Side-chain swaps in a minibinder against a Sel1 repeat protein

The starting design was a 93-residue minibinder with four helices, lying across a largely helical Sel1 repeat family protein from Gammaproteobacteria. The structures and binding effects described here came from prediction, so they are presumably sensible guesses, but none was measured.

Target sequence: MIADSINNECSMIARFSFRAANRIIDIQNQRGRIYPSRFSLKMLQYSADHGHLSAMSQLGCLLYRSGVGRAVKRSGLEYIRMAAKAGDTEAQFQLGKAYFDGSLTHQDSKAATHWLALAADRGHAQAAEVLSECRREDEAGNSSPVALA

Starting binder: MTREEIRAILEEELDETVEEDGVEIDEETREKIIEMIMEYVDEAEEFDDEDWLEIQAENAAGFGFPPGMSDEAINARYDEMDAEWDADREANQ

The predicted pose of the binder on its target:
């Protein structure tokens, strides 16, 4: 029971690591630190590697936006995809944006709509905004209003 | 941030998580978990590019991007991943 707690409690330690990392990141950010400390990043990475969906999304977004080089940024997007498939709303939003932008994966408005709609249905306000933009650009992209007149 | 502040946060979050799960850990195990994590706290530096690069490299290698890949190998890996994503999306419809 207690003897097996560390091995049987990977999800507990993943959740603990995520919450502690974010409290520390928030405090350090309020005190002027722009990037998370090594300590906070290792805790976040531990949490993500042990299946914490919000940690996957957060670390993935950090690598995707701030990573050095295409390979690193794409690996961040893979974390985001894994979390999105498992139902993480923020990851679904970010994956939808990635398909909408087409910068580190092929541009695909159908895929963008799919992922953005999932996030918007779960109350993600920015996903709803981007989804509306995605749909307007689909209507305008190959069907000019002038062409329809 | 002081070591004492960080430790207090770790203790609070661990205790809350243990309580939520309804698990009991003895004080010795609790201390081992906290001390294991405090081992990293002595890094008092600002954001260290070396630390950030190390974490990036670990994550990239785990997804098939080991250090030193050529542009051609990176593009091939991208194509492979895009194909996987497309197939996976069709299965989710």

The binder's first two helices gathered around the target's Phe16 and Phe39, while acidic side chains on helix 1 paired with target Arg15, Arg19, Arg23 and Arg31. Helix 3 lay along target Leu41, Leu63, Val72 and Tyr79. Helix 4 set the binder's Trp85 among target Arg74, Leu77, Leu95 and Tyr99. Each mutant was built on the best design so far, which I call the parent.

Consider I9V. Relative to the parent, predicted affinity was neither raised nor lowered. Valine is one carbon shorter than isoleucine, but it still rested against target Arg23 and Ile24 from helix 1, so the extra carbon seemed dispensable. The parent was kept.

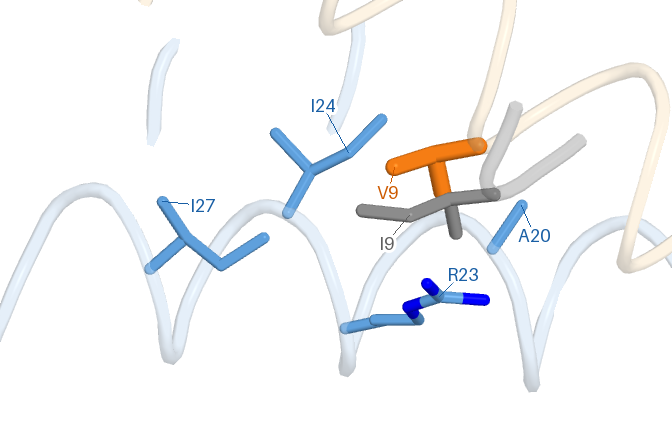
The I9V swap near target Ala20, Arg23, Ile24 and Ile27, with the old side chain gray, the new one orange and target residues blue. Throughout, dashed lines are the polar contacts of just the one model drawn; the text follows the consensus of the predictions, so the two can differ.

When tested in the model, E16L/D51P/D88S came out level with the parent, which stayed. Binder position 16 only grazed target Arg19 either way. Proline in the loop at 51 gave up a salt bridge to target Arg38, and serine in helix 4 gave up those to target Arg81 and Lys85. The pose shifted too. Exposed salt bridges compete with water, which may be why these seemed expendable.

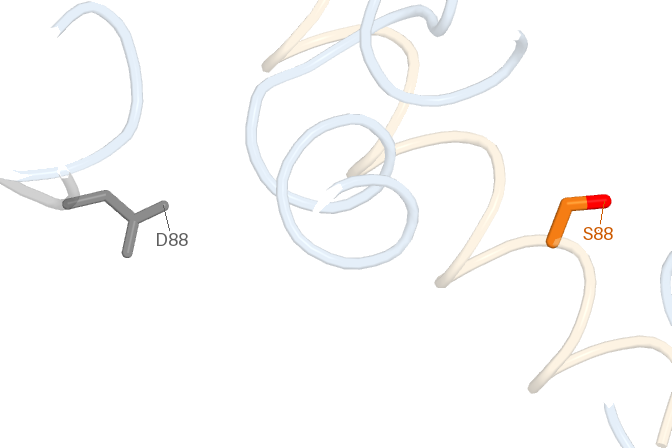
The D88S swap, with the old binder laid onto the new pose and no target residue close enough to draw.

Against the parent, E24A/I33V/E43M tied on predicted affinity and was set aside. Binder positions 24 and 43 had no lasting hold on the target before or after, and 33, in helix 2, only brushed target Phe16. There was little to gain or lose.

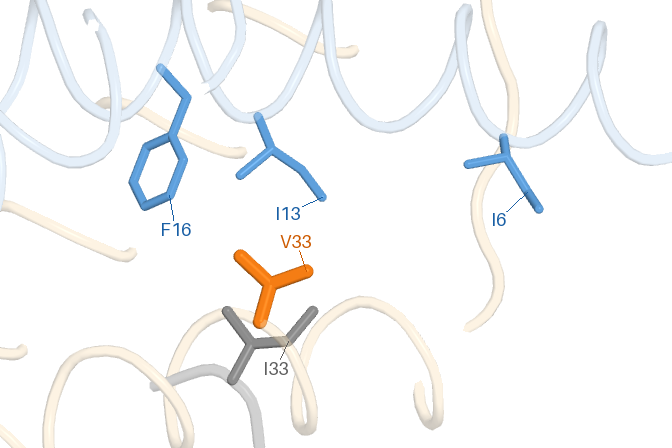
The I33V swap with target Ile6, Ile13 and Phe16.

Computationally, the binder carrying D82R bound comparably to the parent and did not replace it. In helix 4, aspartate had formed a salt bridge with target Arg74 and a hydrogen bond with target Thr105. Arginine lost both, but stayed against target His106 and hydrogen-bonded to it, perhaps offsetting the loss.

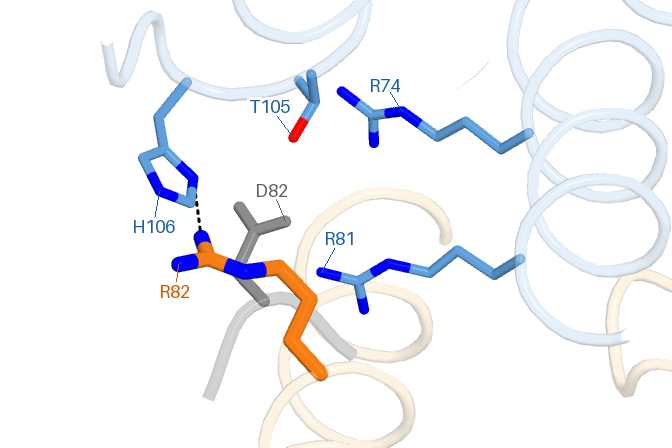
The D82R swap with target Arg74, Arg81, Thr105 and His106.

Under E20R/D26R/N75T, predicted binding was essentially unaffected, and the parent remained. Arginine at binder position 20 turned a salt bridge with target Arg19 into a meeting of like charges, possibly softened by solvent. Loop position 26 stayed out of contact, and threonine at 75 preserved asparagine's hydrogen bond to target Arg70.

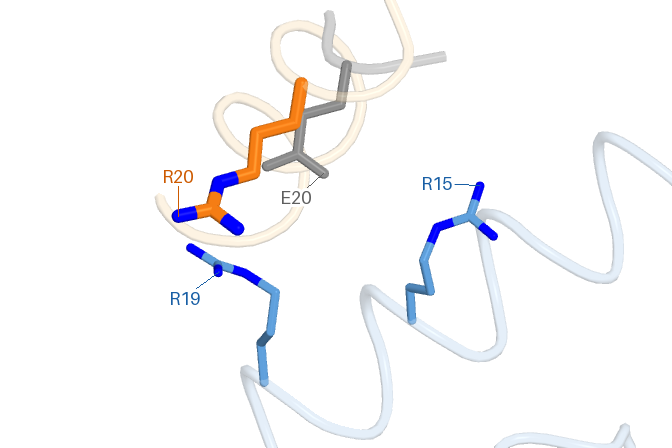
The E20R swap with target Arg15 and Arg19.

When D21Q was introduced, modelled binding held steady, so it was not kept. The helix 1 aspartate had paired with target Arg15, whereas the longer, neutral glutamine lay against that arginine and target Met12. Packing apparently could stand in for charge here.

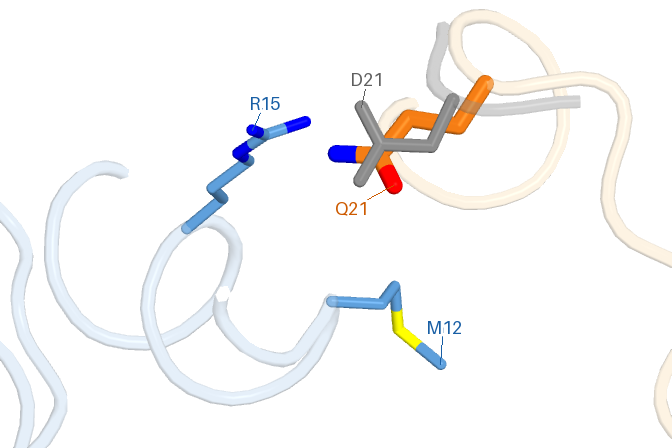
The D21Q swap with target Met12 and Arg15, the old binder laid onto the new pose.

Next came E24K/R89Y, which left predicted affinity about where the parent had it. Binder position 24 again made no stable contact. In helix 4, Arg89 had bridged to target Asp108 and touched target Ala111, while tyrosine reached target His114 and Trp115 instead. It looked like an even trade, and the parent stayed.

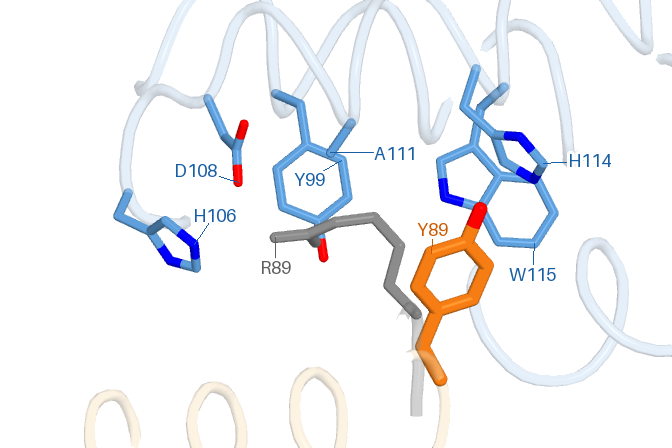
The R89Y swap with target Asp108, Ala111, His114 and Trp115.

Put to the model, M1L/I55Y/D88S finished level with the parent and was dropped. Leucine at the binder's tip kept target Ile24 and Ile27 and added Gln28. Tyrosine in helix 3 spread from target Leu41 to Lys42, Gln45 and Leu59, hydrogen-bonding to Gln45. Serine at 88 replaced the salt bridges with a hydrogen bond to target Lys85. Broader contact did not add up to a predicted gain.

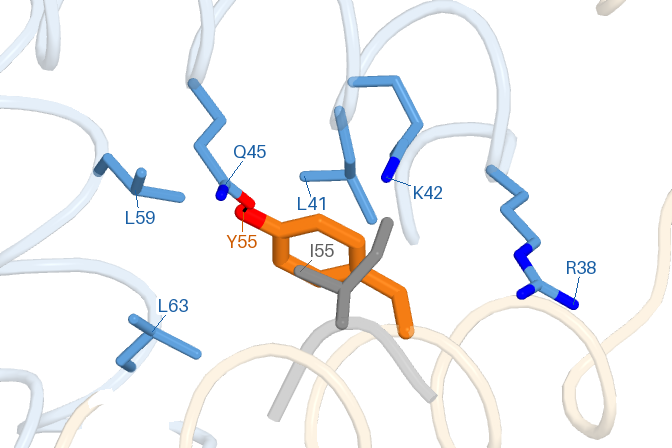
The I55Y swap with target Leu41, Lys42, Gln45 and Leu59.

Against the parent, N59M won on predicted affinity. The helix 3 asparagine had touched target Leu63 and hydrogen-bonded to target Tyr79. Methionine dropped that bond but settled among target Leu41, Gln45, Leu59 and Leu63. A flexible, nonpolar side chain probably suited this leucine-rich patch better than an amide, which is costly to strip of water. This mutant became the parent.

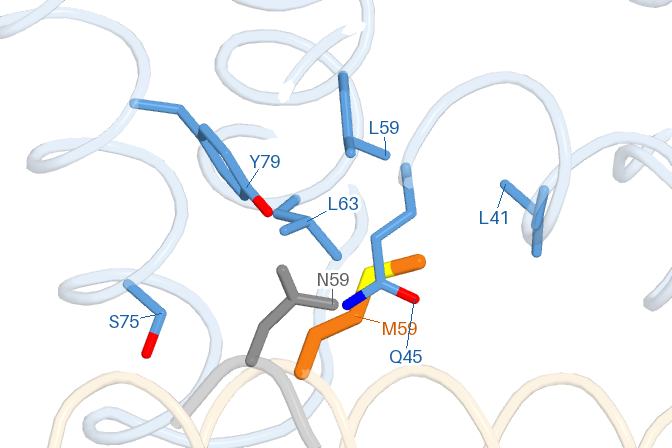
The N59M swap with target Leu41, Gln45, Leu59, Leu63 and Tyr79.

Computationally, I9F/E58Y bound far less favorably than the parent and was discarded. The binder's Ile9 had fitted against target Ala20, Arg23 and Ile24, and its Glu58 had paired with target Arg38 and Lys42. The model could not place the mutant reliably, so there were no new contacts to read. Crowding at 9 or lost charge at 58 could have been responsible.

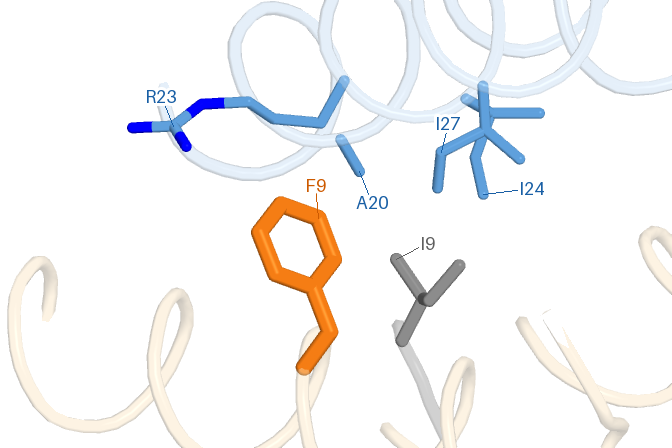
The I9F swap with target Ala20, Arg23, Ile24 and Ile27.

Under Y40M/W52G/Y78M, predicted binding was far better, and all three swaps were carried forward. Methionine at 40, in helix 2, kept target Lys42 and added Met43. Glycine at loop position 52 surrendered tryptophan's contacts with target Leu41, Leu62 and Ser66 and only skimmed target Tyr35. Methionine at 78, in helix 4, lost a hydrogen bond to the target's Arg70 backbone but lay against Arg70, Arg74 and Leu104. The binder's Gln56 also gained a hydrogen bond to target Tyr35. Shedding bulky rings may have let the binder seat better, though no single swap could be credited.

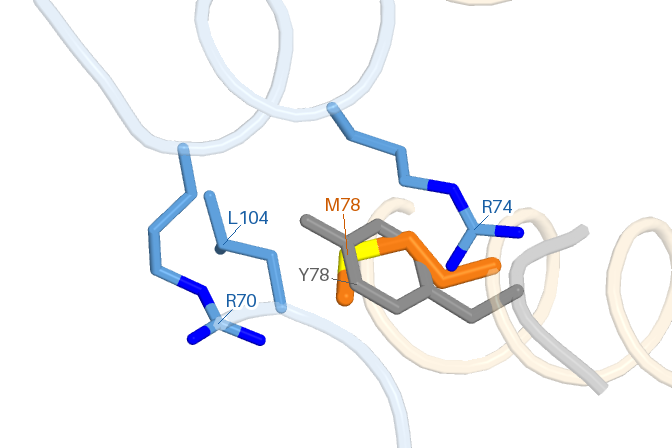
The Y78M swap with target Arg70, Arg74 and Leu104.

When E13D/D21E/A60E went into the new parent, predicted binding declined sharply, and the mutant was rejected. The shorter aspartate at binder position 13 still paired with target Arg23 but lost Arg19, while glutamate at 21 kept the bridge to target Arg15. In helix 3, Ala60 had nestled against target Ala71 and Val72, and glutamate lost both. Shorter reach at 13 and a charge at a nonpolar spot were both plausible causes.

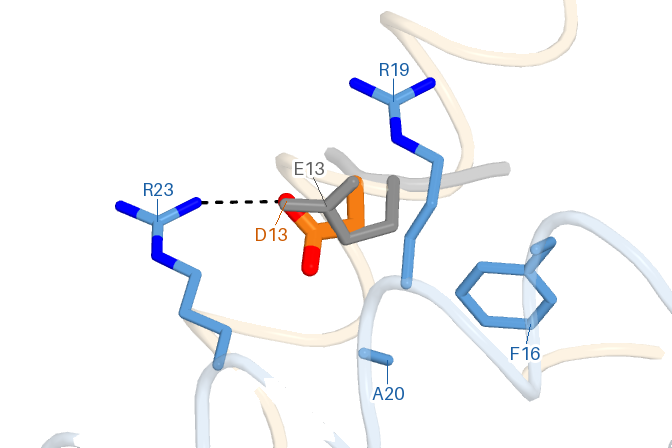
The E13D swap with target Phe16, Arg19, Ala20 and Arg23.

Consider N75D/M81L, both in helix 4. Predicted affinity was lowered, so the parent stood. Aspartate turned a hydrogen bond with target Arg70 into a salt bridge. Leucine kept target Glu78 and gained a backbone hydrogen bond to target Arg81, but lost methionine's contact with target Arg74. That lost packing may have outweighed the new polar contacts.

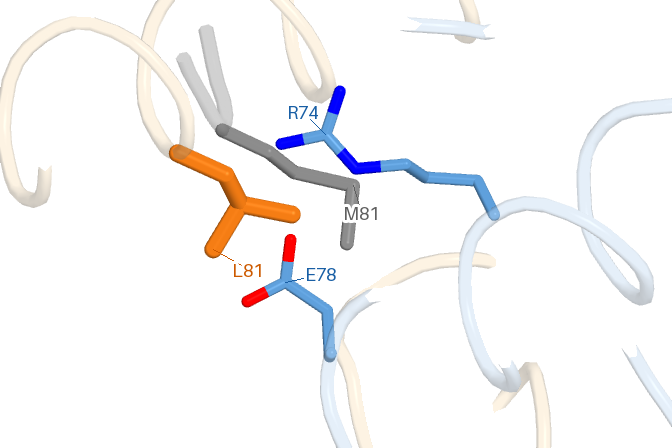
The M81L swap with target Arg74 and Glu78.

Tested in the model, V41A/F47K came out ahead and became the parent. In helix 2, alanine still touched target Phe39, and lysine lay along target Arg38 as phenylalanine had, despite the like charge. Those contacts alone did not explain the gain. Nearby, however, the binder's Asp48 picked up a salt bridge to target Arg33 and a hydrogen bond to the target's Arg38 backbone, suggesting that the loop had settled more snugly.

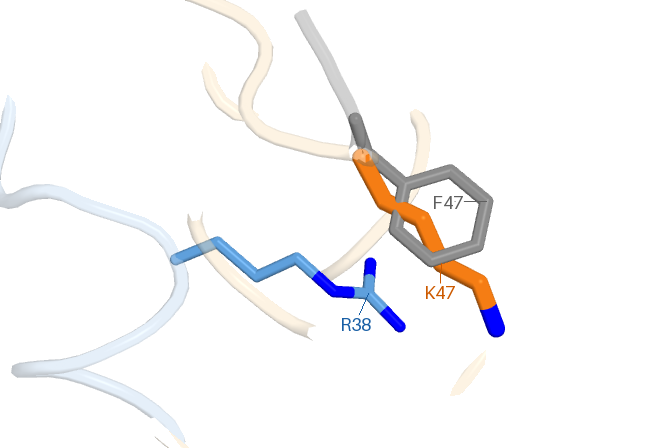
The F47K swap with target Arg38.

Against that parent, Q56V/M59N/M81E lost heavily on predicted affinity and was not kept. Valine at 56 gave up glutamine's hydrogen bonds to target Tyr35 and the Val68 backbone, moving onto target Leu41, Gln45 and Leu59. Asparagine at 59 left that patch and hardly reached target Gln45. Glutamate at 81 paired with target Arg81 but sat near the like charge of target Glu78. The loss fitted the earlier preference for methionine at 59, though any of the swaps could have contributed.

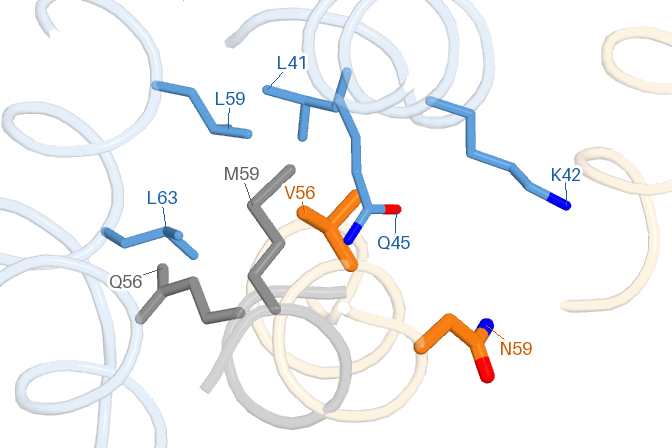
The Q56V and M59N swaps with target Leu41, Gln45, Leu59 and Leu63, the old binder laid onto the new pose.

Computationally, E5W/D71Y/N75D bound comparably to the parent, which was retained. Tryptophan in helix 1 lost the salt bridge to target Arg31 and found no partner, and tyrosine at 71 lost a glancing contact with target Arg70. Aspartate at 75 again bridged to that arginine. Its tolerance here pointed to M81L in the earlier decline, without proving it.

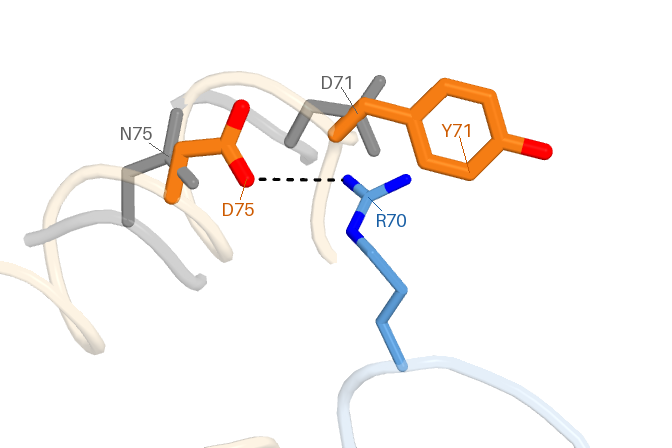
The N75D and D71Y swaps with target Arg70.

Under L10W/A60H, predicted binding was far worse, and the parent stayed. Tryptophan in helix 1 kept leucine's partners, target Phe16 and Met43, and added Ser17, Ala20 and Phe39, but the binder's Ile6 and Ile37 both lost target Phe39. Histidine at 60 still touched target Ala71 and Val72. The larger side chains may have wedged apart surfaces that already fitted.

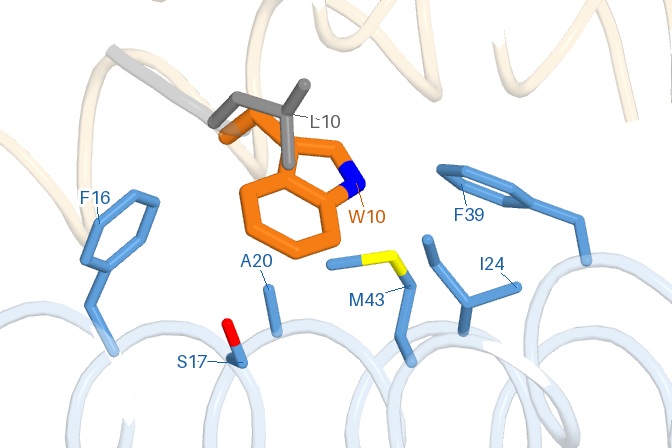
The L10W swap with target Phe16, Ser17, Ala20, Phe39 and Met43.

The best design overall carried Y40M/V41A/F47K/W52G/N59M/Y78M. It was predicted to bind far better than the start, with a confidently modelled interface.

Final binder: MTREEIRAILEEELDETVEEDGVEIDEETREKIIEMIMEMADEAEEKDDEDGLEIQAEMAAGFGFPPGMSDEAINARMDEMDAEWDADREANQ

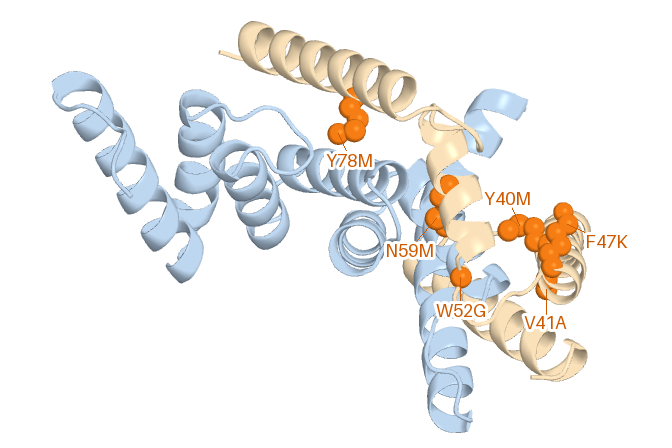
The whole final complex, with the target pale blue, the binder pale orange and side chains that differ from the start as orange spheres.

For this target, the predictions favored well-fitted nonpolar packing. The clearest case was methionine at binder position 59, against the target's leucine patch. They also favored keeping aliphatic residues at binder positions 9 and 10, alanine at 60 and methionine at 81, along with Glu13 reaching target Arg19 and Arg23, Glu58 facing target Arg38, and the hydrogen-bonding Gln56, although that evidence came mostly from combined swaps. The binder's Ile37, Phe63 and Trp85 also packed broadly but were never varied.

Smaller or more flexible side chains at binder positions 40, 41, 47, 52 and 78 were favored in groups, while salt bridges from 5, 20, 21, 82, 88 and 89 appeared negotiable. The things to avoid, by these predictions, were big rings at 9, 10 or 58, a larger residue at 60, asparagine at 59, and taking extra contacts as proof of a better fit.